User: How can an antibody grip a site that mixes charged side chains, exposed loop backbone and small hydrophobic patches? The target is the carrier domain of the nonribosomal peptide synthetase vlms from Lecanicillium sp.

Target: APTTAMEKRLQNLFCQTLMLTPEEVGVNDSFFRIGGDSIAAMKLTAVARHQNLPVSAADIFRWPRLGDLAQELEQRH

Starting Fv: VH: EVQLVQSGAEVKKPGSSVKVSCKASGGTFRLLRLSWVRQAPGQGLEWMGGINAYFDVANYAQKFQGRVTITADESTSTAYMELSSLRSEDTAVYYCARVAVGEFGNLLDSWGQGTLVTVSS VL: NFMLTQPHSVSESPGKTVTISCTRSSGNIENYDVYWYQQRPGSAPTTVIYRGDKRPSGVPDRFSGSIDSSSNSASLTISGLKTEDEADYYCQSNDNFLGIRVFGGGTKLTVL

This is the structural model for those sequences.
């Protein structure tokens, strides 16, 4: 289960864009293996930008596992 | 549980169009993701395209790009697939299917009963 | 685009085990999920395996799925074959970047 603030933010974004509940999205889930595609990735980035979280579609493709993406974004401070 | 009921069989002439409907019940239509899959007589399954009703965005297999249009009408909980410029090789059973995500990945977990479209002169 | 190749037909006796292969033409199969559908004549397909090796509720445990990365293939294995298993079987996988789905050509299983 997500434990860090960034992991929880990403969980919420995954849920919003994939129409899943928090119970359906864990740290080890890959965006593209639980229903994501390139269109959903672009929508996620739009929602994230509205929340002042600068994640790109390329970031999601490079780090599709939620935990990995969270770690990368945290390192970018 | 989502149930998908499709429109009835159709006989069409070459060069015309067909619009097959897929009515959903037992779920929230706006949250649905649907695929359209066809099967010519004696042949295998062929993915045509799909729609994400939440984003109101459709995508299509390259083979059908330009001939197929997939839409959704939230007010009637119905999705549509329209195939234009019909030819005899478009004779097939057309299915709609729900995409289940999350722990199911991208599974086609509920299928409509199928709609036979026959294209003959 | 990629293709999924299945044998056209397989046959085996009741009580025995059959394996149906599904080979991916490009891209490493272990990076994508594979789904298996059963279709009886005149009926819509139903799921027997999802995400490579998982069974939906109600599917007997004699149905199993596996991935072999060395041959870039997925397999559906049916043990303890029953005459009711006679059907067409399709594998299916995705290219999530392109948002496309691809089915294998299908395998007719005959139970002698």
């Amino acid at each position: 289960a997500p434990t860090t603030a960034m992991e929880k933010r990403l969980q919420n974004l995954f849920c919003q864009t994939l129409m899943l509940t928090p119970e359906e999205v864990g740290v080890n889930d890959s965006f593209f293996r639980i229903g994501g595609d390139s269109i959903a990735a672009m929508k996620l980035t739009a929602v994230a930008r509205h929340q002042n979280l600068p994640v790109s579609a390329a970031d999601i493709f490079r780090w599709p596992r939620l935990g990995d993406l969270a770690q990368e974004l945290e390192q970018r401070h | 549980e989502v149930q998908l009921v499709q429109s009835g069989a159709e006989v069409k002439k070459p060069g015309s169009s067909v619009k097959v409907s897929c009515k959903a019940s037992g779920g929230t239509f706006r949250l649905l993701r649907l695929s359209w899959v066809r099967q010519a007589p004696g042949q295998g399954l062929e993915w045509m395209g799909g729609i994400n009703a939440y984003f109101d965005v459709a995508n299509y297999a390259q083979k059908f790009q330009g001939r197929v249009t997939i839409t959704a009408d939230e007010s009637t909980s119905t999705a549509y697939m329209e195939l234009s410029s019909l030819r005899s090789e478009d004779t097939a059973v057309y299915y709609c299917a729900r995409v289940a995500v999350g722990e199911f990945g991208n599974l086609l977990d509920s299928w409509g009963q199928g709609t036979l479209v026959t294209v003959s002169s | 685009n990629f293709m999924l190749t299945q044998p056209h037909s397989v046959s085996e006796s009741p009580g025995k085990t059959v394996t149906i292969s599904c080979t991916r033409s490009s891209g490493n199969i272990e990076n994508y999920d594979v789904y298996w559908y059963q279709q009886r004549p005149g009926s819509a397909p139903t799921t027997v395996i999802y995400r490579g090796d998982k069974r939906p509720s109600g599917v007997p445990d004699r149905f199993s799925g596996s991935i072999d990365s060395s041959s870039n293939s997925a397999s559906l294995t049916i043990s303890g074959l029953k005459t009711e298993d006679e059907a067409d079987y399709y594998c299916q996988s995705n290219d999530n970047f392109l948002g496309i789905r691809v089915f294998g050509g299908g395998t007719k299983l005959t139970v002698l």

Reply: It needs to satisfy the polar groups it buries while fitting the surrounding helices. All structures and binding outcomes here are computed, not measured. Numbering runs sequentially along each chain, and each trial is compared with the baseline, the best design so far.

User: I'm curious whether VL D33->Y leaves the target bound more firmly.

Reply: No, less firmly, the prediction says. In CDR-L1, the aspartate lies against target R33 and forms a salt bridge. Tyrosine cannot supply that charge, a plausible cause, though the variant has no reliable pose.

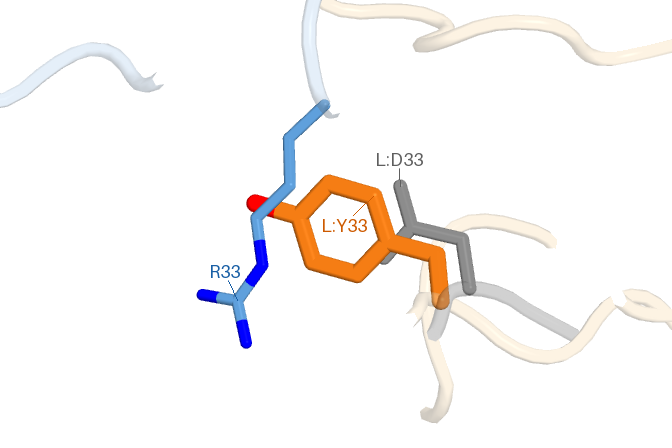
VL D33->Y beside target R33, with the old side chain gray, the new one orange and the target blue. Here and below, any dashes link polar atoms that lie close in one sampled model; a bond that most other predictions lack is treated as absent in the text.

User: Is VH V101->P + VL F97->P a weaker or stronger partner?

Reply: Weaker, as modelled. The CDR-H3 valine touches target G35, while the CDR-L3 phenylalanine meets target F61 and hydrogen-bonds through its backbone to target S38. Proline may distort either loop, but the new pose is uncertain.

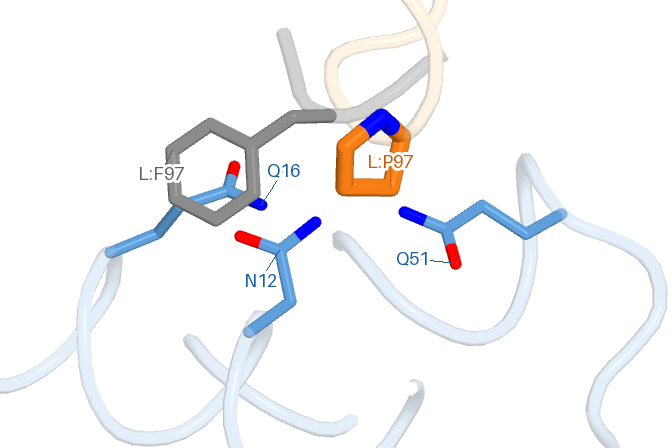
VL F97->P near target N12, Q16 and Q51, with the old binder laid onto the new pose.

User: What's the verdict on VH N52->Y?

Reply: Favourable: predicted binding improves greatly, making this the baseline. The CDR-H2 asparagine has no steady contact, whereas tyrosine hydrogen-bonds to target D37 and packs against target I39. Its longer reach seems to outweigh VH V57 losing touch with that isoleucine.

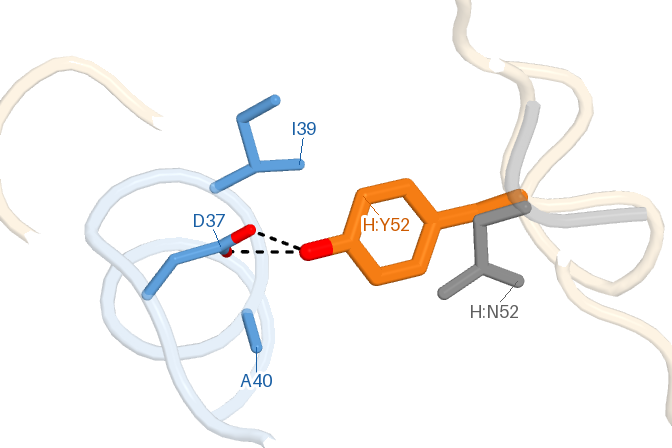
VH N52->Y with target D37, I39 and A40.

User: How does VL G99->A affect the thermodynamic favourability of binding?

Reply: It goes up in the prediction, and the substitution is kept. The CDR-L3 glycine only grazes target D37, while alanine rests against target D37 and I39, its methyl probably filling a small gap.

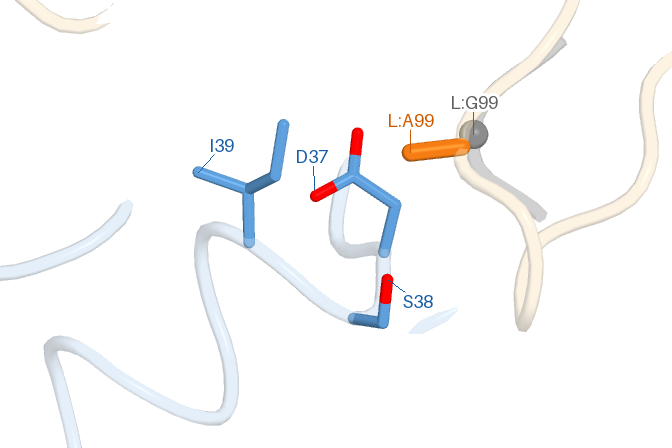
VL G99->A with target D37, S38 and I39.

User: Does VH G102->D + VL F97->L hold the target more firmly?

Reply: No, far less firmly, as computed. Leucine preserves the phenylalanine's contacts. The CDR-H3 aspartate keeps glycine's backbone bond to target I34 and reaches target L20, but also meets target E24, suggesting charge repulsion. VH Y54 loses its hydrogen bond to the target T17 backbone.

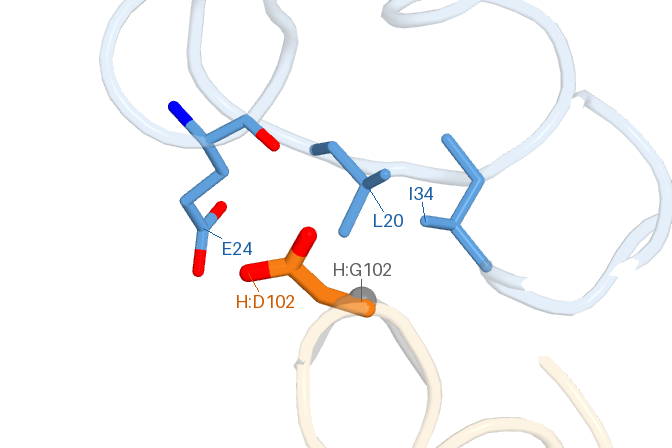
VH G102->D with target L20, E24 and I34.

User: Is VH R33->Y + VH V101->T a weaker or stronger partner?

Reply: Weaker, the prediction suggests. The CDR-H1 arginine forms a salt bridge with target D37 and bonds to the target G35 backbone, while tyrosine finds no steady partner. Threonine keeps target G35 but loses target L20, which the baseline valine now touches. VH L32 gains target L18, and the VH Y54 bond disappears. Either substitution could be responsible.

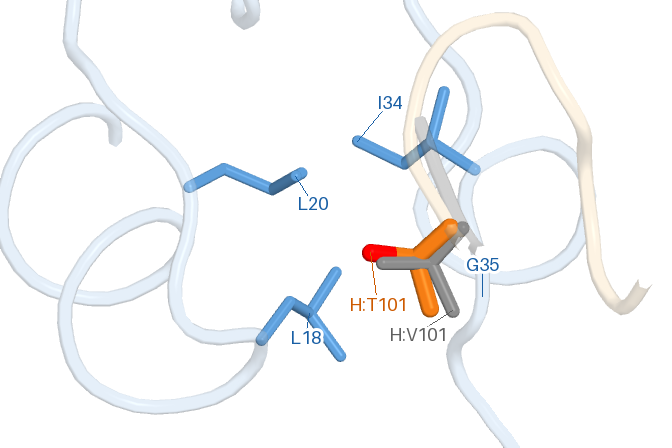
VH V101->T with target L18, L20, I34 and G35.

User: What's the verdict on VL Y32->F + VL F97->L?

Reply: Neutral. Predicted binding is about unchanged, so the baseline stays. Either CDR-L1 ring merely brushes target R33, and leucine retains target S38 and F61. That tolerance points to VH G102->D as the likelier cause of the earlier large loss.

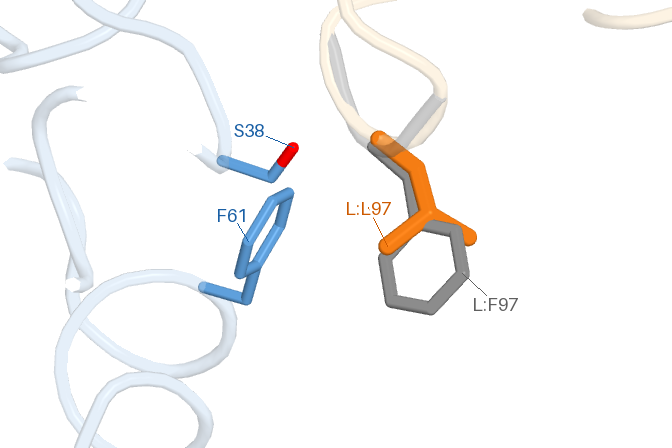
VL F97->L with target S38 and F61.

User: How is the favourability of binding affected by VH N59->V?

Reply: It is essentially unaffected, as modelled. This CDR-H2 position and VL A99 both lose target I39, while VL N96 gains target D37. The shifts may offset each other, and asparagine stays.

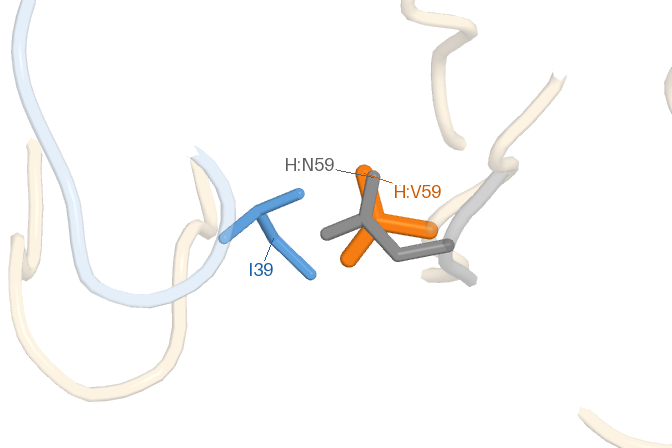
VH N59->V with target I39.

User: I'm curious whether VH N106->S + VL N96->Y gives a firmer hold.

Reply: Yes, a firmer one is predicted, and both join the baseline. The CDR-L3 tyrosine keeps asparagine's contact with target F32 and backbone bond to target S38, and adds packing against target R33. In CDR-H3, asparagine skims target G35 and G36, serine only the former. The added packing may help, but neither substitution is tested alone.

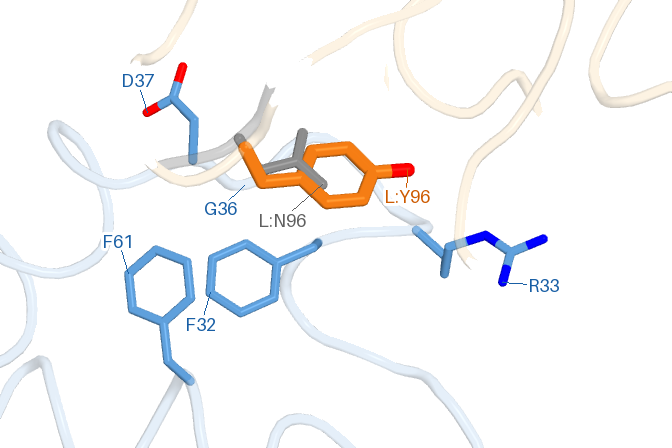
VL N96->Y with target F32, R33, G36, D37 and F61.

User: Is VH F55->D + VH G105->Y a weaker or stronger partner?

Reply: Far weaker, it appears from the model. In CDR-H2, packing against target T17 and K43 gives way to a salt bridge with that lysine. In CDR-H3, tyrosine lies along target R33 to G35 and bonds to the target R33 backbone, but glycine's backbone bond to target G35 is gone. VH Y52 trades packing on target D37 and A40 for K43, and VH Y54 loses its bond. The blame cannot be divided here.

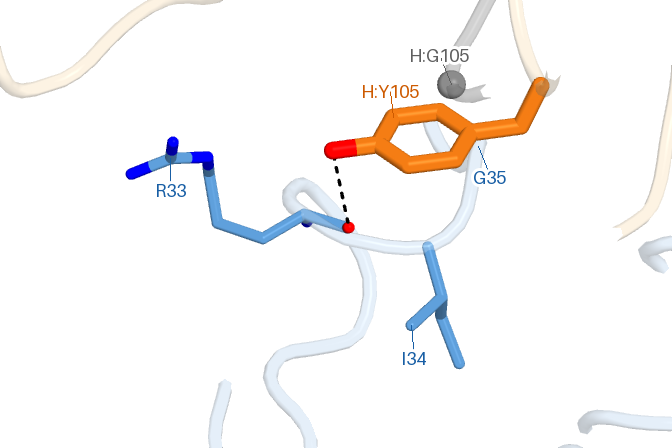
VH G105->Y with target R33, I34 and G35, the old binder laid onto the new pose.

User: What's the verdict on VH G105->S?

Reply: Unfavourable, with much weaker predicted binding. Serine touches target I34 and bonds to the target R33 backbone, but again the bond to target G35 vanishes. VL R51 loses its hydrogen bond to target R33, VL Y96 its packing there, and VH Y52 its contact with target A40. Even a small side chain apparently upsets this close fit.

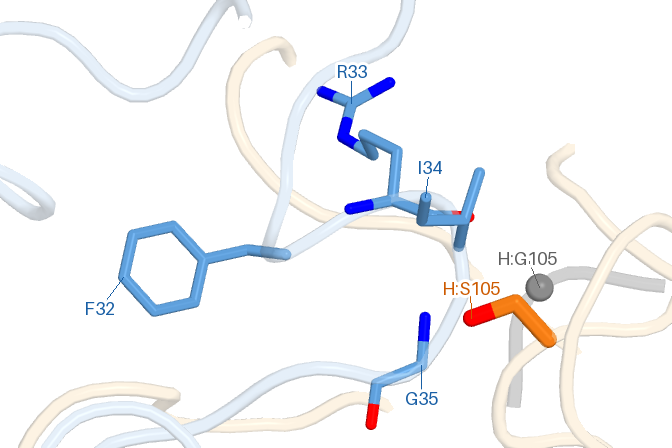
VH G105->S with target F32, R33, I34 and G35.

User: How does VL R51->H affect thermodynamic favourability?

Reply: It goes down, as computed. The CDR-L2 arginine bonds to the backbone of target R33 despite their like charges. Histidine scarcely reaches that residue, and VH Y52 and VH Y54 lose contacts too. The bond seems worth the repulsion.

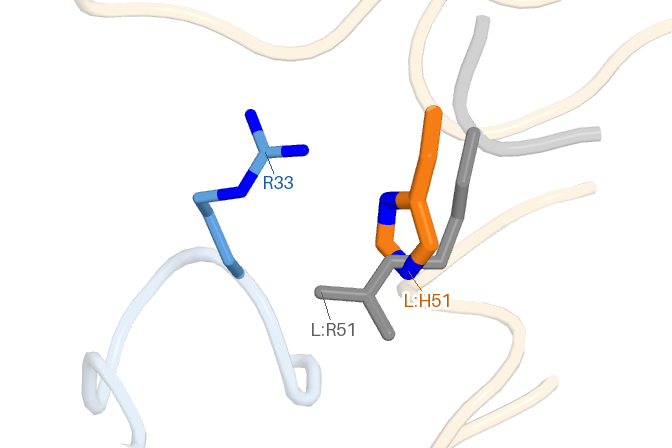
VL R51->H with target R33.

User: Does VL F97->Y leave the target more firmly bound?

Reply: No, about as firmly in the prediction, so it isn't kept. Contacts with target S38 and F61 persist, and the hydroxyl gains no evident partner.

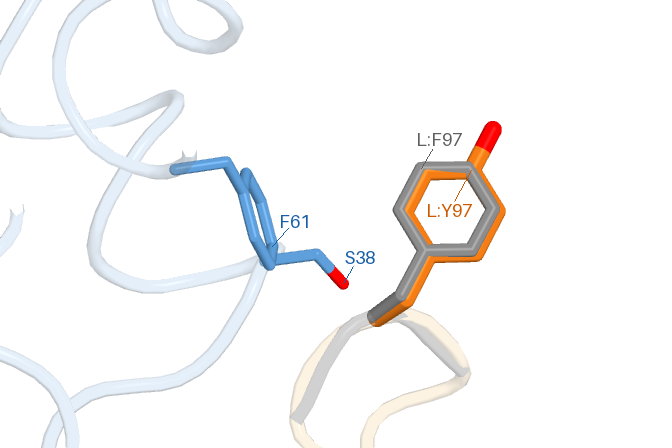
VL F97->Y with target S38 and F61.

User: Is VH L31->R a weaker or stronger partner?

Reply: Apparently neither, as modelled, so leucine stays. Both CDR-H1 side chains rest on target M19, with arginine's hydrocarbon stem probably standing in for leucine.

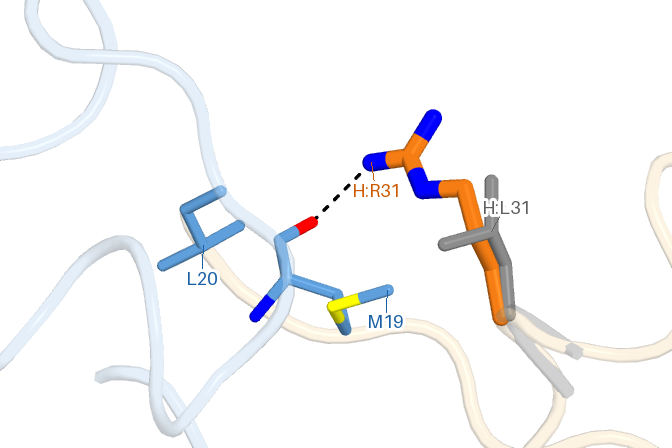
VH L31->R with target M19 and L20.

User: What's the verdict on VL F97->N?

Reply: Neutral. Expected binding is about the same, and the baseline stands. Asparagine keeps target S38 and F61, while target M19 passes from VH L31 to VH L32. The backbone bond may matter more here than the ring.

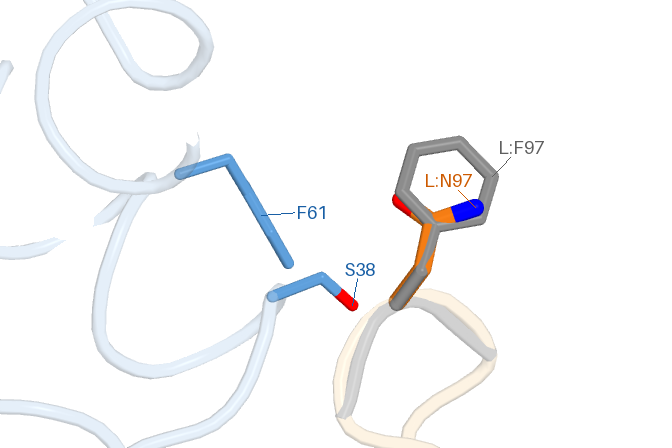
VL F97->N with target S38 and F61.

User: Which design ranks highest overall?

Reply: The one carrying VH N52->Y + VH N106->S + VL N96->Y + VL G99->A, predicted to bind far better than the start.

Its sequence: VH: EVQLVQSGAEVKKPGSSVKVSCKASGGTFRLLRLSWVRQAPGQGLEWMGGIYAYFDVANYAQKFQGRVTITADESTSTAYMELSSLRSEDTAVYYCARVAVGEFGSLLDSWGQGTLVTVSS VL: NFMLTQPHSVSESPGKTVTISCTRSSGNIENYDVYWYQQRPGSAPTTVIYRGDKRPSGVPDRFSGSIDSSSNSASLTISGLKTEDEADYYCQSNDYFLAIRVFGGGTKLTVL

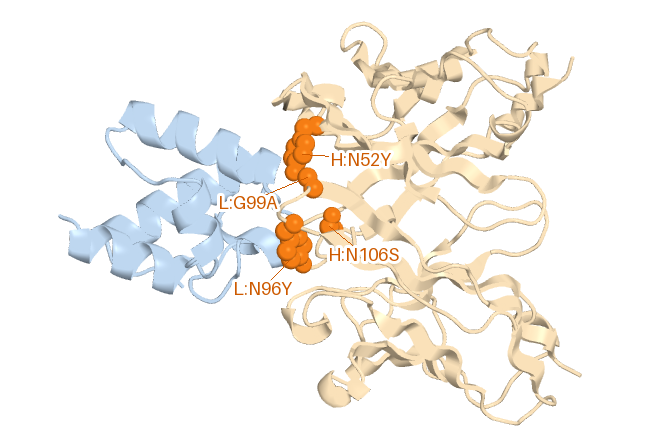
The final complex, target pale blue and binder pale orange, with side chains that differ from the start as orange spheres.

User: What does this target want from a binder?

Reply: The predictions favour a close fit around target F32 to A40. That means tyrosine at VH 52 and a small methyl at VL 99 against target D37 and I39, plus VL Y96 and VH S106, supported only as a pair. They favour keeping opposite charges, VL D33 against target R33 and probably VH R33 against target D37, along with VL R51 reaching the target backbone.

VH 31 tolerates arginine, VH 59 valine, and VL 97 several side chains that preserve its backbone bond. The predictions argue against replacing glycine at VH 105 and, less certainly, against negative charge at VH 102 or paired prolines at VH 101 and VL 97.